Antibody Fv designs against Brucella intermedia TraM

The starting design was an antibody Fv bound in a model to the largely helical transcriptional repressor TraM from Brucella intermedia.

Target sequence: MGREDLESLAVDALVEHRKLAAKAEALFGDLPEEQRNGSSPGGPAYLGYVKAMIAMHAQMTALSSLLGVLGYVPAVPEP

Starting design: VH: EVQLVQSGAELKKPGESLKISCKASGYNFTGEFMVWVRQMPGEGLEWMGSIFPILSFTRYSLSFEGRVTFSVDKSTTTAYLQWSSLKVSDSAIYYCARHVLRPGGDSYLDPWGQGTLVTVSS VL: DIVMTQSPSSLSASVGDRVTITCRASQSIGGYLNWYQQKPGKAPKVLIYAARSLESGIPSRFSGSGSGSHFTLTISSLQPEDFATYYCQETFLIFLLTFGQGTKVEIK

Folding the sequences together gives this model.
């Protein structure tokens, strides 16, 4: 795989990283206070947050591998 | 009230192992990232890595991967930073911090522990 | 890697002065930038998150501005308790949190 194609994969992965992070952060912010502070963890909303955190973490592993192969963090186009 | 209380200062020799602690209270310990930060004498802040306690998911910065181990004890809401073999260059202050996530993709470190001074000298 | 460069590295100022510290990222990080204050012998404390949002309990003389790759922290009227070292931090990559090298603010 050429460097240009590898860089394109890494850029797409960087964009996906921010999307997954934003989703996890939004789900955390929408939790009831008692779930955010840990006094009553669990239930469907809390599970949804944990699933989003797992997805983000799994994607971060793939991103880290791509950046390791590429050897640098490429610039991400501005929105 | 959210608090992170770290274990006391350590004086060690090269080659010794060390495990320092960060006791968390007042927030959802298992549901938020814990971050470790190094500050060498007279220098700035360096992110060492993060741990997500629910499944002990860890991320290490490249500078620290293979050098340290993060772990947690969920029953005592305590995070640990561990070396198997200390070097003189490990002499520094080590902080733990809660990684706060906010809606809209923002995040920051708050609060920080008070720091643990580790001195490694022969 | 995203490199965060602060300027100046240090400055001397008098109480009442307006102080401006800059932070430049090696690539665009949007608004994913925080500012921390660290006093000698103390842990850092967050001042500003998301480039311009003031954390609860932080005096209004602190303000942040910028987006993309150029950011500023401004102290409108320096107070005796503001003599400290200030750090910017990018949070664009949640698993790679890069700090600037710091700006030490000293009393003149």

Residues are numbered sequentially along each chain, not by an antibody scheme. All structures were computed, and every statement about binding rests on a prediction of interface quality rather than a measurement.

Heavy-chain CDR-H1 and CDR-H2 lay along the target helix running from Tyr46 past Met60, while CDR-H3 reached target Glu25. Light-chain CDR-L3 sat against target Leu14, His17, Arg18 and Met60, and CDR-L1 met Arg18 and the target's C-terminal tail.

Trial 1. Heavy-chain Phe33, against target Met53 and Met56, went to Tyr; heavy-chain Ile54, against target Val50, to Val; and light-chain Phe95, against target His17, Met60 and Leu63, to Ile. Little change in binding was expected, so the start remained the working design. Tyr33 added a hydrogen bond to target His57, but Val54 only grazed the target and Ile95 lost His17. Gains and losses may have cancelled.

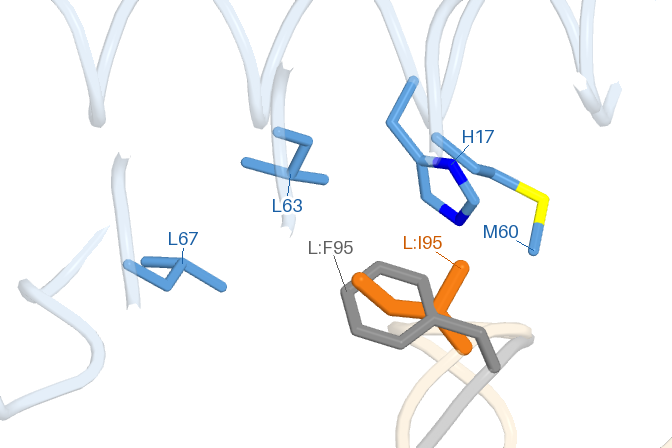
Light-chain Phe95 to Ile near target His17, Met60 and Leu63, with the old side chain gray, the new one orange and target residues blue. Throughout, dashed lines are the polar contacts of just the one model drawn; the description keeps to bonds found in a majority of the models.

Trial 2. The mutations were heavy-chain Glu32 to Gly, heavy-chain Phe57 to Leu and light-chain Phe92 to Gln. The old residues had touched target Phe28, Ile54 and His57, and Arg18, respectively. The set was expected to hurt and was dropped. The complex could not be modelled reliably, leaving no contacts to explain the result.

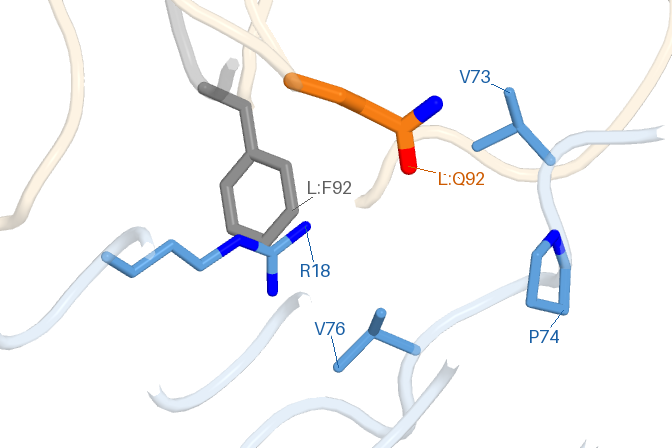
Light-chain Phe92 to Gln, with target Arg18, Val73 and Val76.

Trial 3. In the heavy chain, Gly31 went to Leu, Leu101 to Met and Pro103 to Lys. Gly31 had offered only a backbone hydrogen bond to target Tyr49, Leu101 had touched target Glu25 and Met53, and Pro103 had met target Gly29. These mutations were expected to help greatly, and the variant became the working design. Leu31 kept the bond and nestled against target Phe28, Tyr46 and Tyr49. Met101 retained its neighbours, while Lys103 made little contact. Filling space beside the aromatic rings is the likeliest explanation, although Leu31 was not tested alone.

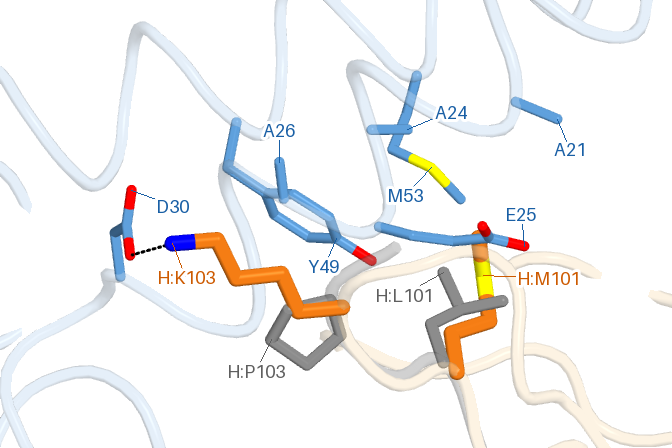
Heavy-chain Leu101 to Met and Pro103 to Lys, with target Glu25, Ala26 and Met53.

Trial 4. Heavy-chain Asn28, hydrogen-bonded to the backbone of target Gln35, went to His. Heavy-chain Glu32, against target Phe28, went to Phe, and heavy-chain Lys103, skimming target Glu25 and Ala26, to His. The combination was expected to hurt and was set aside. Phe32 kept Phe28, and the His103 backbone bonded to Glu25, but His28 lost the Gln35 bond and leaned toward target Pro41 and Tyr46. A small amide may fit that stretch of backbone better than a ring.

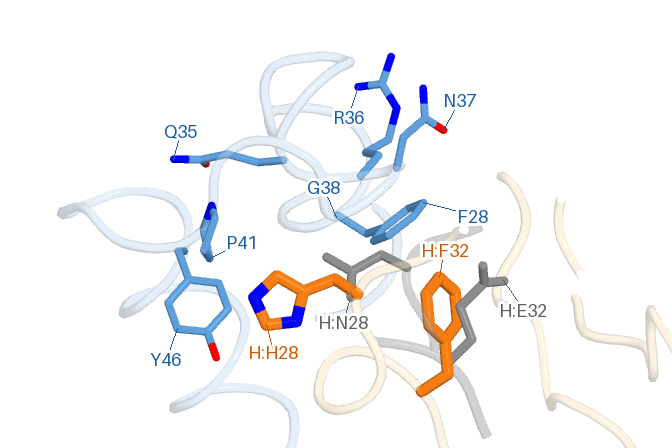
Heavy-chain Asn28 to His and Glu32 to Phe, with target Phe28, Gln35, Pro41 and Tyr46.

Trial 5. Heavy-chain Leu55, against target Ile54, went to Met, and the lightly engaged heavy-chain Lys103 to Tyr. Light-chain Tyr32, which lay against target Arg18 and hydrogen-bonded to it, went to Asp. Expected to hurt, the mutations were not kept. Met55 had no stable partner, Tyr103 touched target Gly29, and Asp32 formed a salt bridge with Arg18. An exposed charge pair may be poor compensation for lost hydrophobic and aromatic packing.

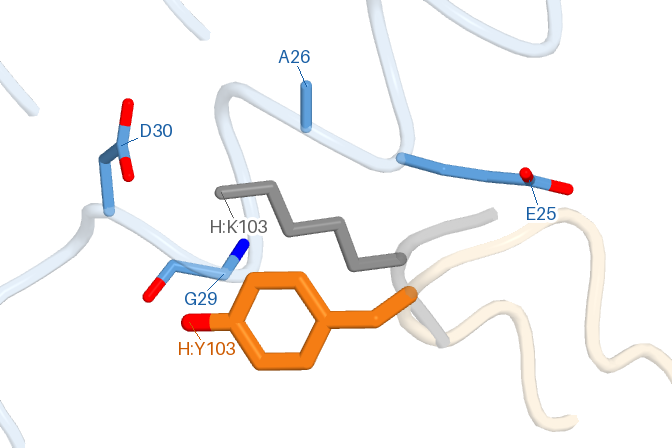
Heavy-chain Lys103 to Tyr, with target Glu25, Ala26 and Gly29.

Trial 6. In heavy-chain CDR-H2, Phe52 went to Thr, Phe57 to Asn and Thr58 to Ala. Phe52 had covered target Met53, Phe57 had covered target Ile54 and His57, and Thr58 had brushed His57. This was expected to hurt, and the working design stood. Thr52 hydrogen-bonded to His57 but left Met53, Asn57 hardly reached the target, and Ala58 made no lasting contact. Small polar side chains probably buried too little of this hydrophobic helix face.

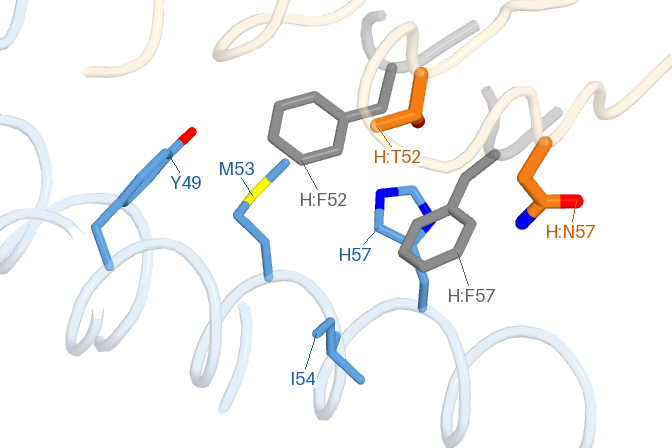
Heavy-chain Phe52 to Thr and Phe57 to Asn, with target Met53, Ile54 and His57.

Trial 7. Heavy-chain Arg102 went to Leu, Asp106 to Gly and Ser107 to Asn, each having only grazed target Glu25. The mutations were expected to make no real difference and were not carried forward. All three replacements stayed just as marginal, suggesting that these side chains, charges included, contributed little.

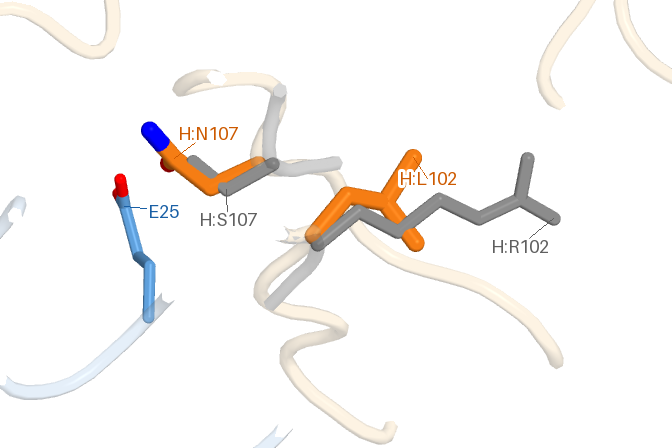
Heavy-chain Ser107 to Asn and Arg102 to Leu, with target Glu25.

Trial 8. Heavy-chain Ile54, by then only brushing target Tyr46 and Val50, went to Leu. Light-chain Thr91, at the edge of target Arg18, went to Val, as did light-chain Ile94, which touched target His17, Met56 and Met60. Together they were expected to help, and all three entered the working design. Leu54 settled against Val50, and Val91 stayed peripheral. Val94 gave up Met56 but kept Met60 and a backbone hydrogen bond to His17, which light-chain Leu93 now also touched. A better hydrophobic fit is plausible, but no single mutation can be credited.

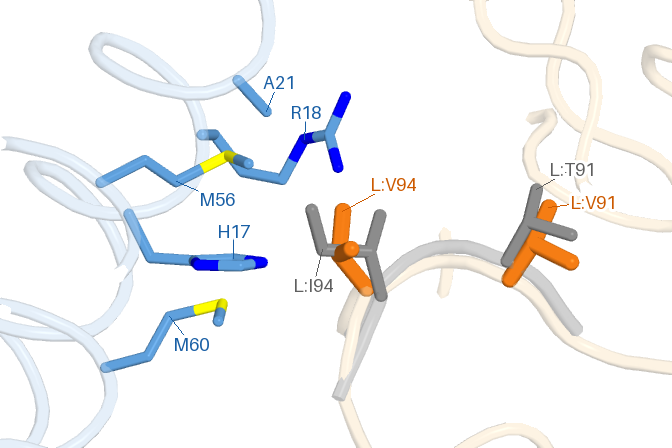
Light-chain Ile94 to Val and Thr91 to Val, with target His17, Arg18, Met56 and Met60.

Trial 9. Heavy-chain Glu32, against target Phe28, went to Leu. Heavy-chain Val100 and Tyr108, neither in regular contact with the target, went to Leu and Arg. The expected effect was negligible, and the working design was retained. Leu32 still met Phe28 and the other two stayed clear, so position 32 apparently did not need its charge.

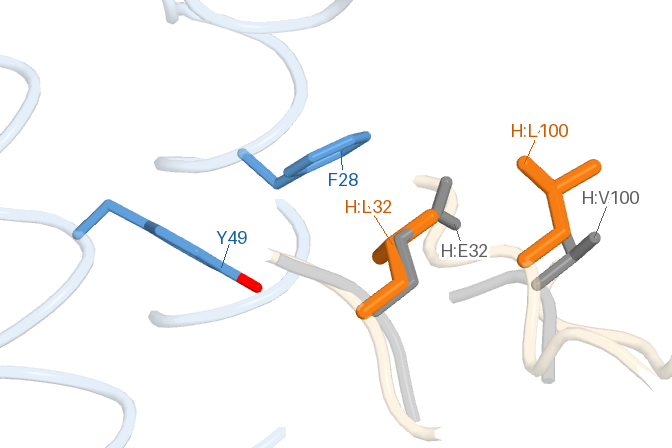
Heavy-chain Glu32 to Leu and Val100 to Leu, with target Phe28 and Tyr49.

Trial 10. Heavy-chain Phe52, over target Met53, went to Met; heavy-chain Arg102, now against target Phe28, to Gly; and light-chain Tyr32, bonded to target Arg18, to Asp. The changes were expected to hurt and were discarded. Met52 kept Met53, Gly102 lost Phe28, and Asp32 again paired with Arg18. Since both variants carrying Asp32 fared worse, the Tyr ring may suit this arginine better than a negative charge.

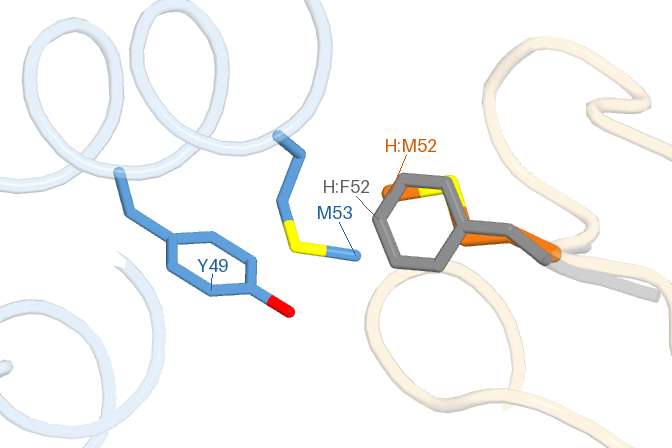
Heavy-chain Phe52 to Met, with target Tyr49 and Met53.

Trial 11. Heavy-chain Phe33, against target Met53 and Met56, went to Ile. Light-chain Phe92, against target Arg18 and Val76, went to Ser, and light-chain Phe95, against target His17, Met60 and Leu63, to His. Replacing the three was expected to hurt, so the working design kept them. Ile33 held only Met53 and His95 only Met60, while Ser92 scarcely reached Arg18 and lost a backbone hydrogen bond to it. The combined loss of buried surface probably accounted for the decline.

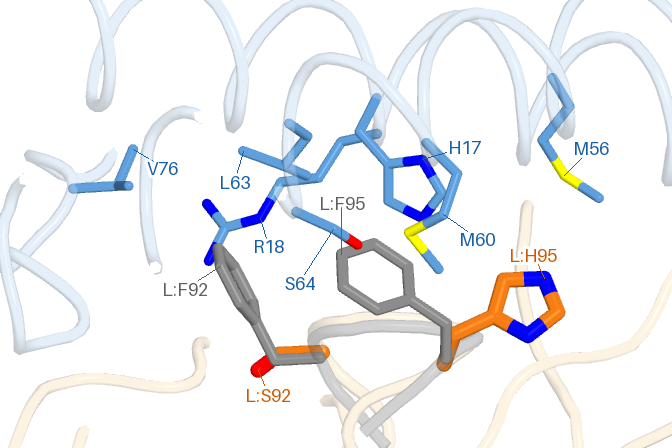
Light-chain Phe95 to His and Phe92 to Ser, with target His17, Arg18, Met60, Leu63 and Val76.

Trial 12. Heavy-chain Phe52, over target Met53, went to Leu, and heavy-chain Lys103, skimming target Glu25 and Ala26, returned to Pro. Light-chain Phe92, against target Arg18 and Val76, went to Trp. This was expected neither to help nor to hurt, and nothing was adopted. Leu52 kept Met53, Pro103 rested against target Glu25, Ala26 and Gly29, and Trp92 added target Leu14 to the old contacts. Position 92 seemed to accept a larger ring, and Lys103 looked inessential to the gain in trial 3.

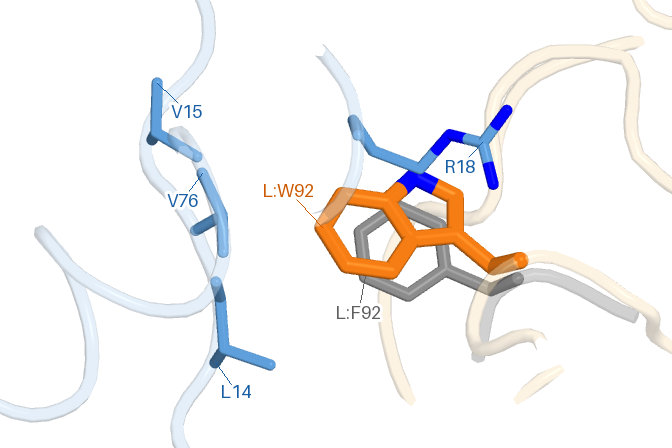
Light-chain Phe92 to Trp, with target Leu14, Arg18 and Val76.

Trial 13. In the heavy chain, Phe52 went to Ile, Arg59 to Ser and Gly105 to Ile. Phe52 had covered target Met53, Arg59 had lain along target Met60 and hydrogen-bonded to Ser64, and Gly105 had grazed target Glu25. The trio was expected to hurt badly and was rejected. Ile52 kept Met53, but Ser59 lost the bond and most of the Met60 contact, and Ile105 had no consistent partner. Ser was probably too short, and a branched residue at 105 may have strained CDR-H3.

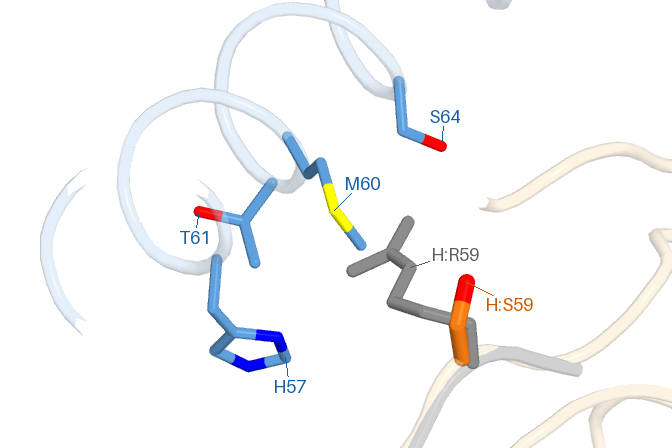
Heavy-chain Arg59 to Ser, with target Met60, Thr61 and Ser64.

Trial 14. Heavy-chain Phe33, against target Met53 and Met56, went to Val; heavy-chain Leu54, against target Val50, to Val; and heavy-chain Phe57, against target Ile54 and His57, to Leu. Binding was expected to stay about the same, and the working design was unchanged. Val33 made only faint contact, while Val54 and Leu57 kept their partners. Neither ring appeared essential, which suggests that Leu57 alone did not explain trial 2.

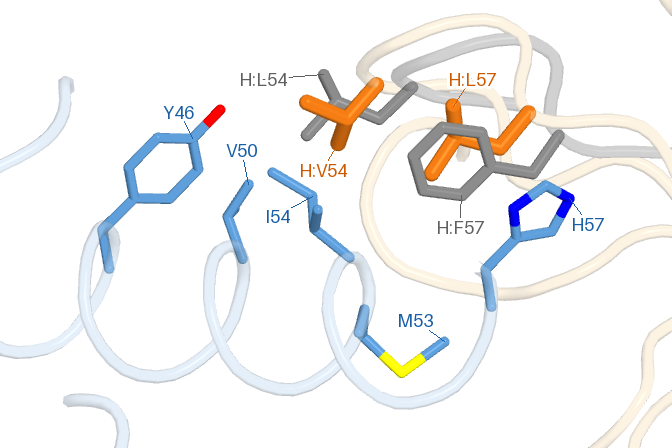
Heavy-chain Phe57 to Leu and Leu54 to Val, with target Val50, Ile54 and His57.

Trial 15. Heavy-chain Leu31, against target Tyr46 and Tyr49, went to Phe, and heavy-chain Gly105, near target Glu25, to Pro. Light-chain Phe95, against target His17, Met60 and Leu63, went to Leu. The mutations were expected to hurt severely and were not taken up. Phe31 reached further, to target Phe28, Leu31 and Arg36, Pro105 had no stable contact, and Leu95 lost His17, as Ile95 had without a net penalty. These contacts hardly explain so large a drop. Both variants lacking Gly105 fell sharply, hinting that the loop needed glycine's backbone freedom, though crowding by Phe31 was also possible.

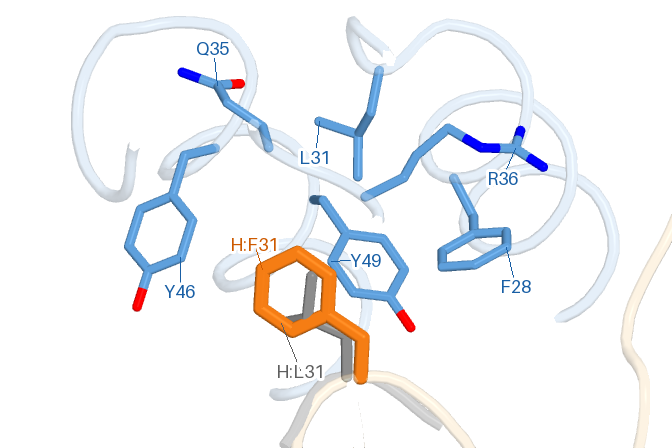
Heavy-chain Leu31 to Phe, with target Phe28, Leu31, Arg36, Tyr46 and Tyr49.

The best design came from trial 8. It carried heavy-chain Leu31, Leu54, Met101 and Lys103 and light-chain Val91 and Val94. Its interface was modelled with confidence, and it was predicted to bind far better than the start.

Final design: VH: EVQLVQSGAELKKPGESLKISCKASGYNFTLEFMVWVRQMPGEGLEWMGSIFPLLSFTRYSLSFEGRVTFSVDKSTTTAYLQWSSLKVSDSAIYYCARHVMRKGGDSYLDPWGQGTLVTVSS VL: DIVMTQSPSSLSASVGDRVTITCRASQSIGGYLNWYQQKPGKAPKVLIYAARSLESGIPSRFSGSGSGSHFTLTISSLQPEDFATYYCQEVFLVFLLTFGQGTKVEIK

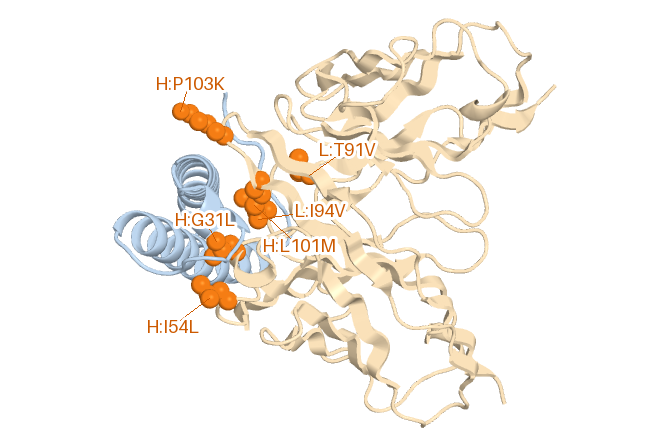
The final complex, with the target pale blue, the binder pale orange and side chains that differ from the start as orange spheres.

The predictions favored hydrophobic cover along the target's Tyr46 to Leu63 helix face. That meant Leu at heavy-chain 31 beside target Tyr46 and Tyr49, and nonpolar side chains at heavy-chain 33, 52, 54, 55 and 57 over target Val50, Met53, Ile54 and His57, not all necessarily aromatic. Heavy-chain Met101 met target Glu25 and Met56, while heavy-chain Asn28 and Arg59 supplied hydrogen bonds at either end.

Around target Arg18, the predictions favored Tyr at light-chain 32 and a large aromatic at light-chain 92, with hydrophobic light-chain 93 to 95 covering target Leu14, His17, Met60 and Leu63. They disfavored small polar replacements for the interface rings, Asp at light-chain 32, shortening heavy-chain Arg59 and, most sharply, variants that replaced heavy-chain Gly105. Because mutations always came in groups, each single-position preference remains an inference.